# Mutating a nanobody against a ketosteroid isomerase-related protein

A helix-borne tryptophan is the most distinctive residue of this site on a ketosteroid isomerase-related protein from Pseudomonadota. Hydrophobic strand residues and several charged side chains accompany it. All structures and effects on binding described here were computed, and none has been tested experimentally.

Target sequence: MSETHKTILQKANAAITQGDCEGFLAFCTDDTQWNFVGDRTLSGKQAVREWMATAYKEPPRFEVHRLIADGDFLSAVGEITLKDEAGKTARHAYCDVWRFRDGKLAELQAFVVEARLEGDAPARQG

Starting nanobody (VHH): DVQLQESGGGLVQAGGSLRLSCAASGSTNGVVDMGWWRQAPGKEREFVARIRPYGIRSLADSVKGRFTISIDSAENTLALQMNRLKPEDTAVYYCFARGLDDYWGQGTQVTVSS

Predicted structure:
Amino acid sequence: MSETHKTILQKANAAITQGDCEGFLAFCTDDTQWNFVGDRTLSGKQAVREWMATAYKEPPRFEVHRLIADGDFLSAVGEITLKDEAGKTARHAYCDVWRFRDGKLAELQAFVVEARLEGDAPARQG
Amino acid sequence: DVQLQESGGGLVQAGGSLRLSCAASGSTNGVVDMGWWRQAPGKEREFVARIRPYGIRSLADSVKGRFTISIDSAENTLALQMNRLKPEDTAVYYCFARGLDDYWGQGTQVTVSS
């Protein structure tokens, strides 16, 4: 059961890394609700699709370090790398808490925090 | 089609505080960045603060530690809390949103007197 949820998220993530947003949404419930903590909530596939069309114009680069499954919930813990307008990149820690319903991604609570990991290279001086 | 309405500008003494608000309406699901830029007389518009996708906050070096950016998701309202204001902060402050297009508010004047 928990292994199946991990596999589902891994397949969905593979779609988004290939730029296939509809491929990701196929793993979501129609009423999927995404809460980016400290930002906004997107309710339903159409709201998510509209957000993805802009946010994933340049897909984020992310690495999943851990998947922690328990019952209907799956937490993905890792790093996301984003560019600013000057092209400078920075690594951020993230935790996505998904709730599944009937084998599909029904709810997201997403936490992204600015953190420098020990051993990260210093930002290059221009 | 996104509409932005700023409020909260005004005259304040140096060292004081001011809170700017920006209400966003229309087709906001596709908006991925919201923030504040400012323009002083005779100068180019410059970045102040923004909330990027996933809630990642960025602030210009000149305002770090003094300004805080936040969003009230229940009211679709972006806020800029401006503390320890300096005369150099005097400018028209513009709300900005990026979606499929870039959207700007009309601006609100902030004047910091000595």

Numbering is sequential along each chain and follows no antibody scheme. In the starting model, binder CDR1 lay along the target helix bearing Glu50, Trp51 and Thr54, while CDR2 reached the strands and nearby loops. A script chose the mutations, all in the binder, and each round was compared with the best design so far, the incumbent.

## Round 1: p.Arg50Glu

The CDR2 mutation p.Arg50Glu was predicted to be beneficial and was carried forward. Arginine had packed on target Glu85 and formed a salt bridge with it, whereas glutamate put a like charge nearby, which would ordinarily be unfavorable. Binder Tyr54 gained packing on target Tyr56, but the contacts did not clearly explain the improvement.

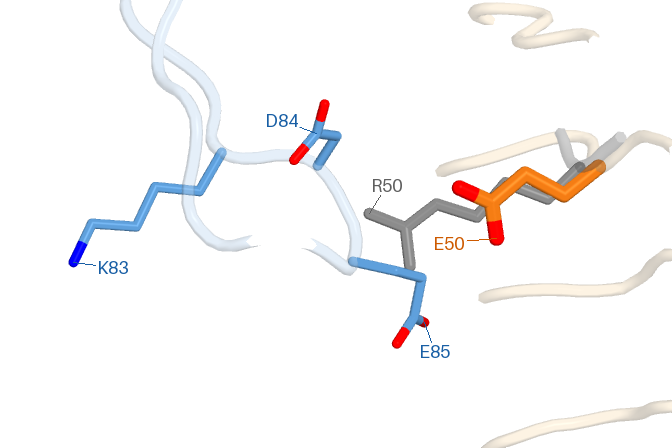
The p.Arg50Glu mutation, with the old side chain in gray, the new one in orange and target Lys83, Asp84 and Glu85 in blue. In every panel, a dashed line is a polar contact in that particular model; the text goes by what most predictions agree on, which may be fewer bonds.

## Round 2: p.Gly30Ala and p.Tyr54Ser

With p.Gly30Ala (CDR1) and p.Tyr54Ser (CDR2), the nanobody was predicted to bind far worse, and the pair was dropped. The variant could not be placed reliably on the target. In the incumbent, the Gly30 backbone hydrogen-bonded to target Thr54, while Tyr54 packed against target Phe36, Trp51, Tyr56, Ile80, Leu82 and Val112. Serine seemed too small to fill that hydrophobic pocket, although neither mutation was isolated.

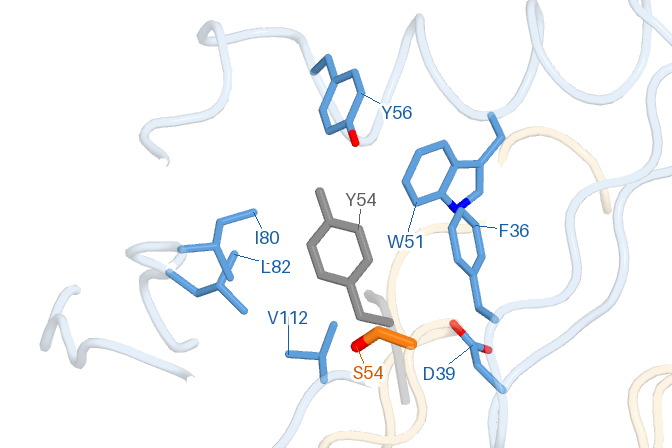
The p.Tyr54Ser mutation among target Phe36, Trp51, Tyr56 and Leu82, with the variant laid onto the earlier design's pose.

## Round 3: p.Gly99Ala

In CDR3, p.Gly99Ala was predicted to be neutral, and the incumbent stayed. Glycine and alanine both only grazed target Thr54, suggesting room for a methyl group but little for it to grip.

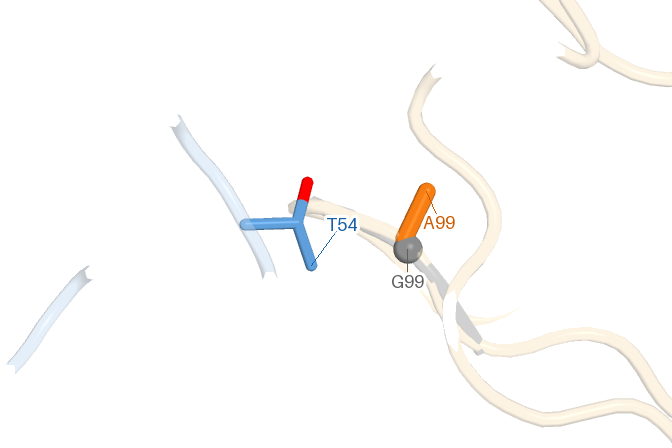
The p.Gly99Ala mutation beside target Thr54.

## Round 4: p.Pro53Ser and p.Arg98Trp

The predicted effect of p.Pro53Ser (CDR2) with p.Arg98Trp (CDR3) was strongly negative, and neither was kept. Serine, like proline, only brushed target Asp39 and Trp51, adding a faint contact with Ala55. Tryptophan gave up arginine's salt bridge to target Glu85 and found no stable partner, and binder Asn29 lost its backbone hydrogen bond to target Arg40. Either mutation could have contributed.

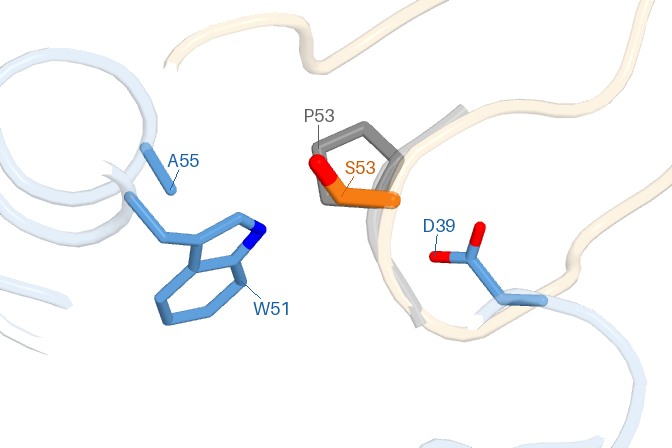
The p.Pro53Ser mutation near target Asp39, Trp51 and Ala55.

## Round 5: p.Gly55Leu and p.Leu100Val

Together, p.Gly55Leu (CDR2) and p.Leu100Val (CDR3) were predicted to be highly deleterious and were discarded. No dependable binding pose emerged. Gly55 had made a backbone hydrogen bond to target Asp39, whereas Leu100 had only skimmed target Thr54 and Lys57. A side chain at position 55 may have obstructed that close approach, but the pairing left this uncertain.

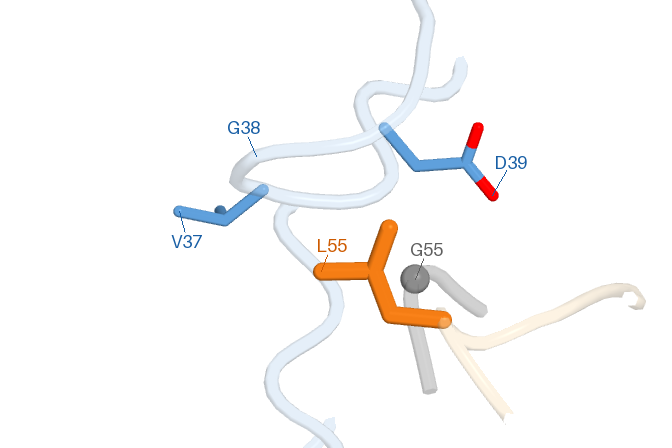
The p.Gly55Leu mutation beside target Val37, Gly38 and Asp39.

## Round 6: p.Tyr54Met

The p.Tyr54Met variant was predicted to bind much worse and was set aside. Methionine kept most of the pocket contacts and the backbone hydrogen bond to target Asp39, but lost the packing on Leu82 and the hydrogen bond to Tyr56. A flexible hydrophobic chain was apparently a poor substitute for a rigid ring with a polar tip.

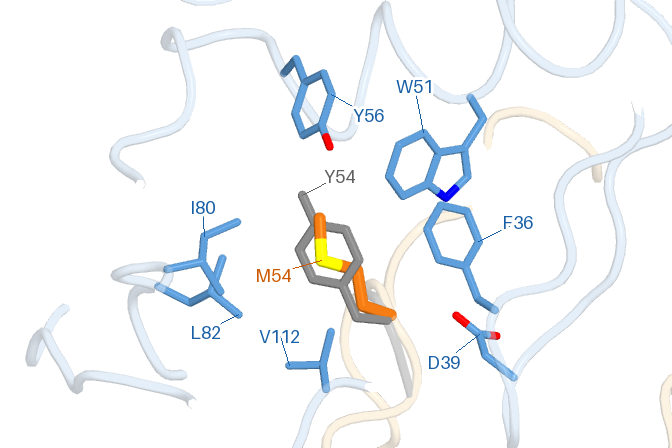
The p.Tyr54Met mutation among target Phe36, Trp51, Tyr56 and Leu82.

## Round 7: p.Tyr54Phe

For p.Tyr54Phe, the predicted effect was negative, leaving the incumbent in place. Phenylalanine preserved all of tyrosine's packing partners and its backbone hydrogen bond, losing only the hydrogen bond to target Tyr56. This implicated the hydroxyl, while the smaller penalty than for methionine suggested that the ring also mattered.

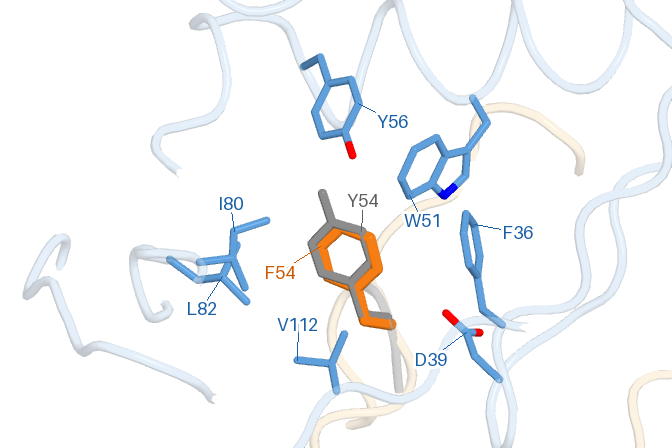
The p.Tyr54Phe mutation among target Phe36, Trp51, Tyr56 and Ile80.

## Round 8: p.Arg98Pro

The CDR3 mutation p.Arg98Pro was predicted to be deleterious and was not retained. Proline made no lasting target contact, so the salt bridge to target Glu85 disappeared, as it had with tryptophan. A backbone hydrogen bond to target Arg40 was lost at binder Asn29 and gained at Val32. Both the missing charge and proline's backbone constraint were plausible causes.

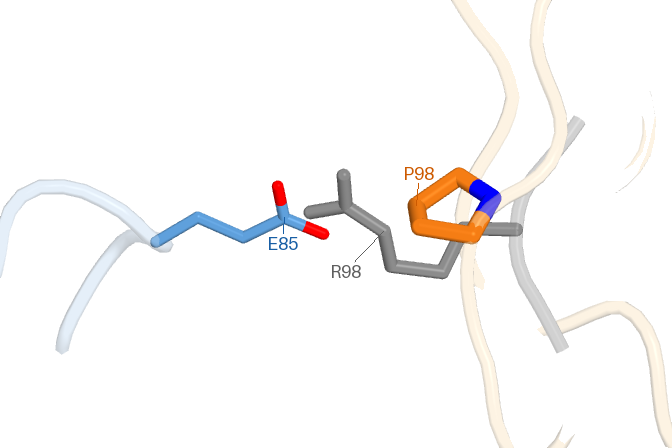
The p.Arg98Pro mutation near target Glu85.

## Round 9: p.Ile56Val

With p.Ile56Val in CDR2, the nanobody was predicted to bind about equally well, and isoleucine was kept. Valine still packed on target His92 and Val112, exchanging Val113 for Leu82, while binder Phe47 gained packing on target Glu85. This patch appeared to accept either branched aliphatic residue.

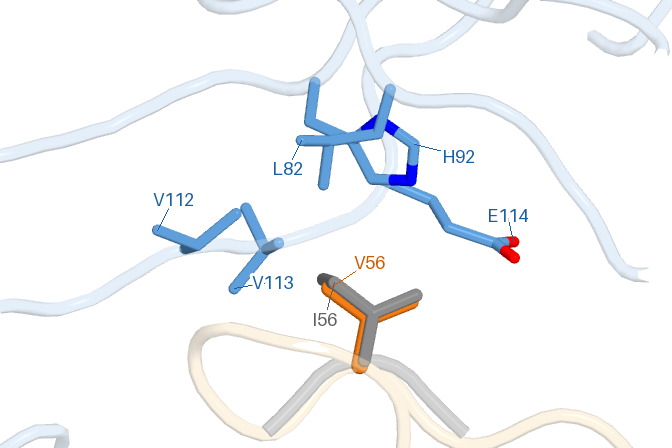
The p.Ile56Val mutation near target Leu82, His92, Val112 and Val113.

## Round 10: p.Gly30Arg and p.Asp33Asn

The CDR1 pair p.Gly30Arg and p.Asp33Asn had a negative predicted effect and was rejected. Arginine kept the backbone hydrogen bond to target Thr54 and added packing on target Glu50, while position 33 had no steady contact before or after. Elsewhere, binder Asn29 lost its backbone hydrogen bond to target Arg40, and Tyr54 its packing on target Tyr56. The loop may have shifted, through either mutation.

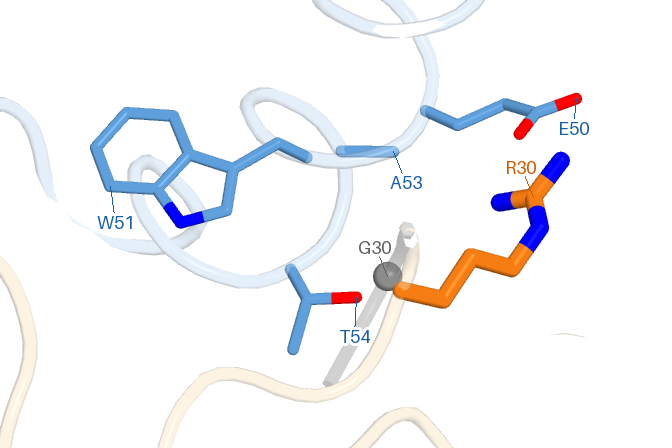
The p.Gly30Arg mutation near target Glu50, Trp51 and Thr54.

## Round 11: p.Met34Arg

The CDR1 variant p.Met34Arg was predicted to bind better and became the incumbent. Methionine had not engaged the target consistently, but arginine formed a salt bridge with target Asp39 and a hydrogen bond to its backbone. These gains apparently outweighed the nearby like charge of target Arg40 and the loss of that residue's contacts with binder Asn29 and Ser73.

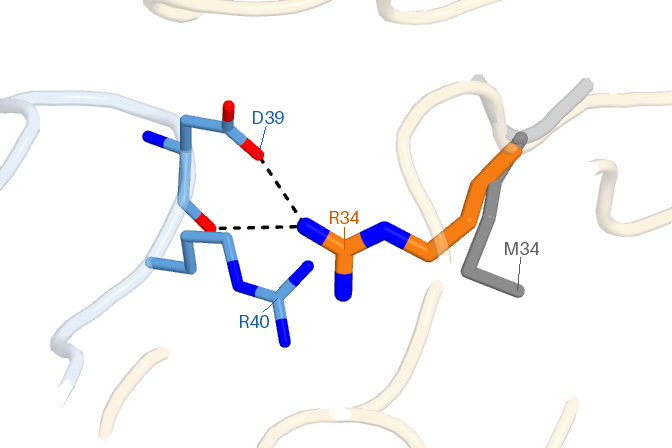
The p.Met34Arg mutation beside target Asp39 and Arg40.

## Round 12: p.Pro53Val and p.Gly99Ala

The predicted effect of p.Pro53Val with p.Gly99Ala was positive, and both were carried forward. Valine packed on target Trp51, which proline had only brushed, while position 99 still just grazed target Thr54. Binder Asn29 regained its backbone hydrogen bond to target Arg40, and Arg34 no longer sat close to that charge, although Tyr54 lost packing on target Tyr56. Since p.Gly99Ala alone had been neutral in an earlier background, valine was the likelier contributor.

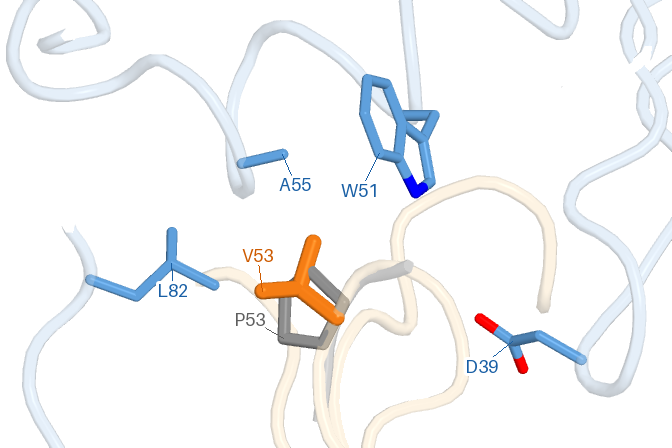
The p.Pro53Val mutation near target Asp39, Trp51, Ala55 and Leu82.

## Round 13: p.Tyr54Phe

On the new incumbent, p.Tyr54Phe was predicted to be deleterious and was dropped. Phenylalanine gained packing on target Tyr56 and a backbone hydrogen bond to Asp39, but could not hydrogen-bond to Tyr56. The hydroxyl thus appeared useful in both backgrounds.

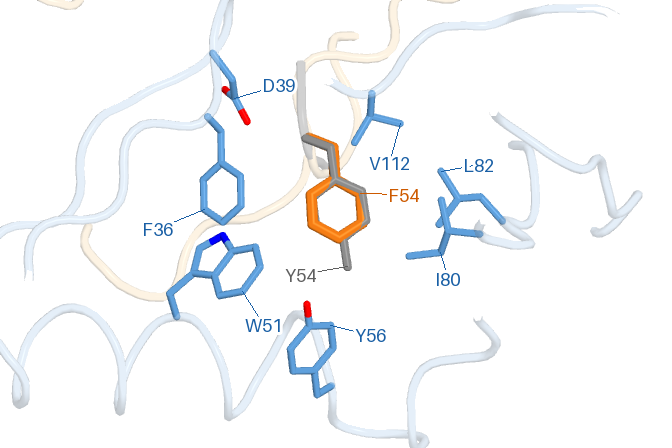
The p.Tyr54Phe mutation among target Asp39, Trp51, Tyr56 and Val112.

## Round 14: p.Val32Met

The CDR1 variant p.Val32Met was predicted to bind worse, so valine stayed. Methionine kept the packing on target Thr54 and Ala55 but lost Trp51. Binder Asn29 gained packing on target Leu42, yet backbone hydrogen bonds from Thr28 to target Arg40 and from Gly55 to target Asp39 disappeared, and binder Arg34 again neared Arg40. The longer chain probably fitted less snugly against the helix.

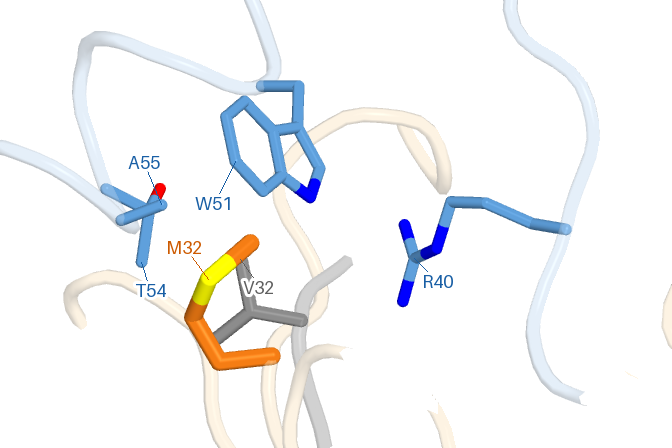
The p.Val32Met mutation near target Trp51, Thr54 and Ala55.

## Round 15: p.Tyr54Pro

The predicted effect of p.Tyr54Pro was strongly negative, and the incumbent stood. Proline packed only on target Phe36 and Val112, giving up Trp51, Ile80, Leu82 and the hydrogen bond to Tyr56. Its short ring presumably left much of the pocket empty.

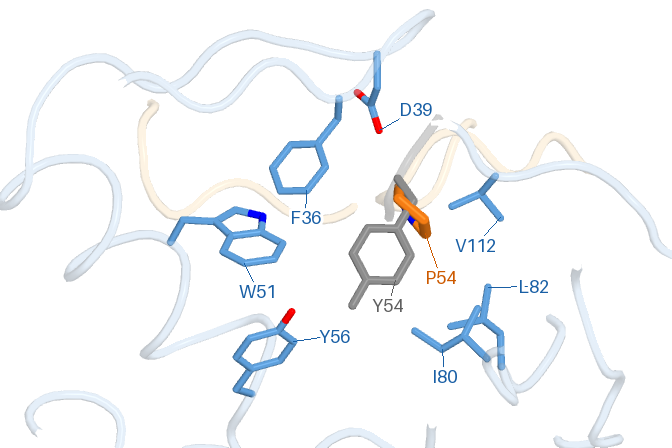
The p.Tyr54Pro mutation among target Phe36, Trp51, Leu82 and Val112.

## Round 16: p.Ala99Trp

In CDR3, p.Ala99Trp was predicted to be highly deleterious and was discarded. Tryptophan, like alanine, made only marginal contact with target Thr54, and binder Arg34 came close to target Arg40. The bulk may have disturbed neighboring loops, but the contacts did not account for so large a penalty.

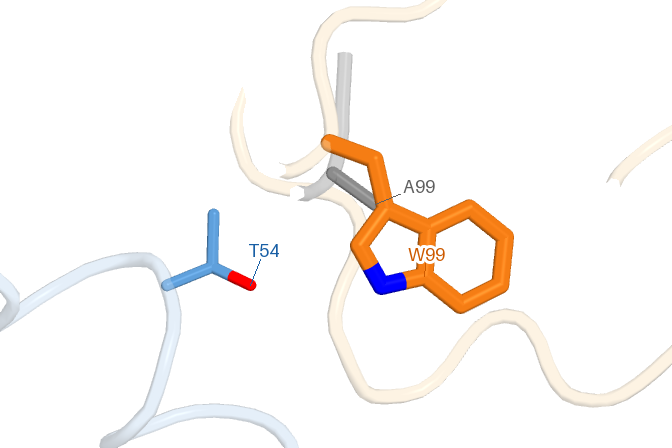
The p.Ala99Trp mutation beside target Thr54.

## Round 17: p.Leu100Asn

The CDR3 mutation p.Leu100Asn was predicted to be neutral and was not adopted. Leucine had skimmed target Ala53 and Thr54, and asparagine skimmed only Thr54, consistent with a peripheral position. Binder Val32 also lost its packing on target Trp51, suggesting that this loss alone did not explain round 14.

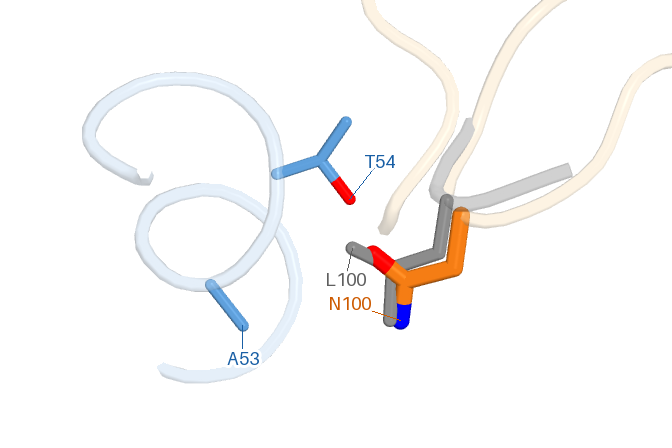
The p.Leu100Asn mutation near target Ala53 and Thr54.

## Round 18: p.Arg52Gly and p.Gly55Phe

Carrying p.Arg52Gly and p.Gly55Phe in CDR2, the nanobody was predicted to bind far worse, and both were rejected. Arginine had hydrogen-bonded to the backbone of target Lys83 and packed on Asp84, whereas glycine merely brushed Asp39. Phenylalanine packed on target Gly38 and Asp39 but lacked the backbone hydrogen bond of Gly55. Binder Arg34 and Arg57 also lost hydrogen bonds to that stretch of target backbone, which new Leu100 contacts with the helix did not offset. Crowding at position 55 would fit round 5, although it was never isolated.

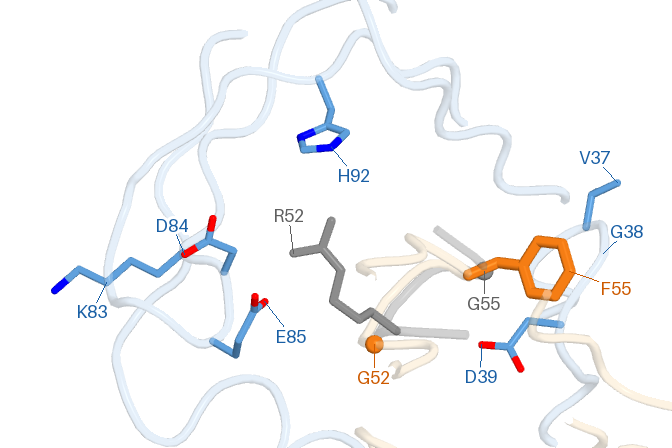
The p.Arg52Gly and p.Gly55Phe mutations near target Gly38, Asp39, Lys83 and Asp84.

## Round 19: p.Val53Phe and p.Ile56Tyr

The CDR2 pair p.Val53Phe and p.Ile56Tyr had a strongly negative predicted effect and was not kept. Phenylalanine retained packing on target Trp51 and added Ala55. Tyrosine traded isoleucine's packing on target His92 and Val112 for packing and a hydrogen bond with Glu114. Binder Leu100 gained a backbone hydrogen bond to target Thr54, but Thr28 lost its bond to target Arg40, and Arg34 and Gly55 lost hydrogen bonds to target Asp39. One or both rings may have pushed the loops off this strand.

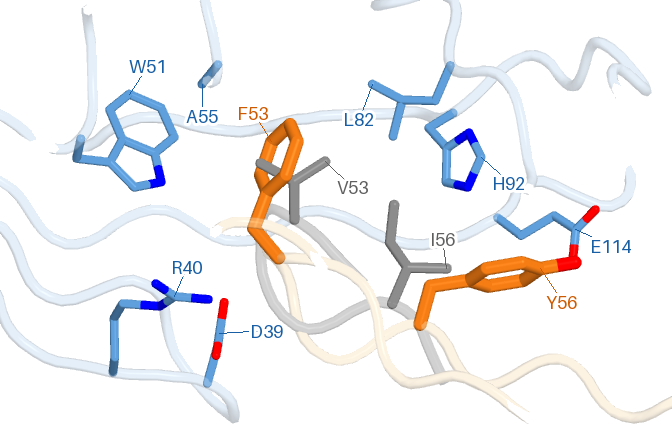
The p.Val53Phe and p.Ile56Tyr mutations near target Trp51, Ala55, His92 and Glu114.

## The resulting design

The best design came from round 12 and carried p.Met34Arg, p.Arg50Glu, p.Pro53Val and p.Gly99Ala. It was predicted to bind far better than the starting nanobody, and its interface was modeled with confidence.

Final sequence: DVQLQESGGGLVQAGGSLRLSCAASGSTNGVVDRGWWRQAPGKEREFVAEIRVYGIRSLADSVKGRFTISIDSAENTLALQMNRLKPEDTAVYYCFARALDDYWGQGTQVTVSS

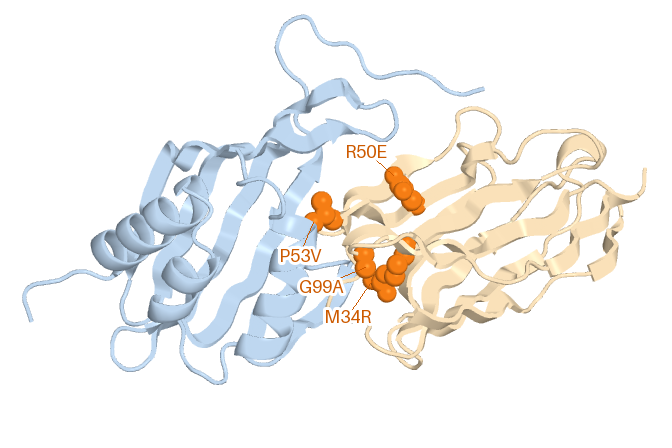
The whole final complex, with the target in pale blue, the binder in pale orange and side chains that differ from the start as orange spheres.

## What the predictions favor at this site

The predictions favored tyrosine at binder position 54, its ring filling the pocket of target Phe36, Trp51, Ile80, Leu82 and Val112 and its hydroxyl reaching Tyr56. Compact hydrophobic residues suited the surroundings: valine at binder positions 32 and 53 against target Trp51, and isoleucine or valine at 56 against target His92 and Val112.

The target stretch from Gly38 to Arg40 called for hydrogen-bond partners, supplied by the backbones of binder Thr28, Asn29, Val31 and Gly55 and by Arg57. Arginine at binder position 34 complemented target Asp39. Near the acidic loop, the preferred design held Arg52 and Arg98, although the latter's salt bridge was not among the final contacts. The preference for glutamate at binder position 50 remained unexplained.

The models argued against replacing binder Tyr54, or introducing methionine at 32, proline at 98 or tryptophan at 99. Bulky residues at 53, 55 and 56 also looked unfavorable, though that evidence came only from paired mutations.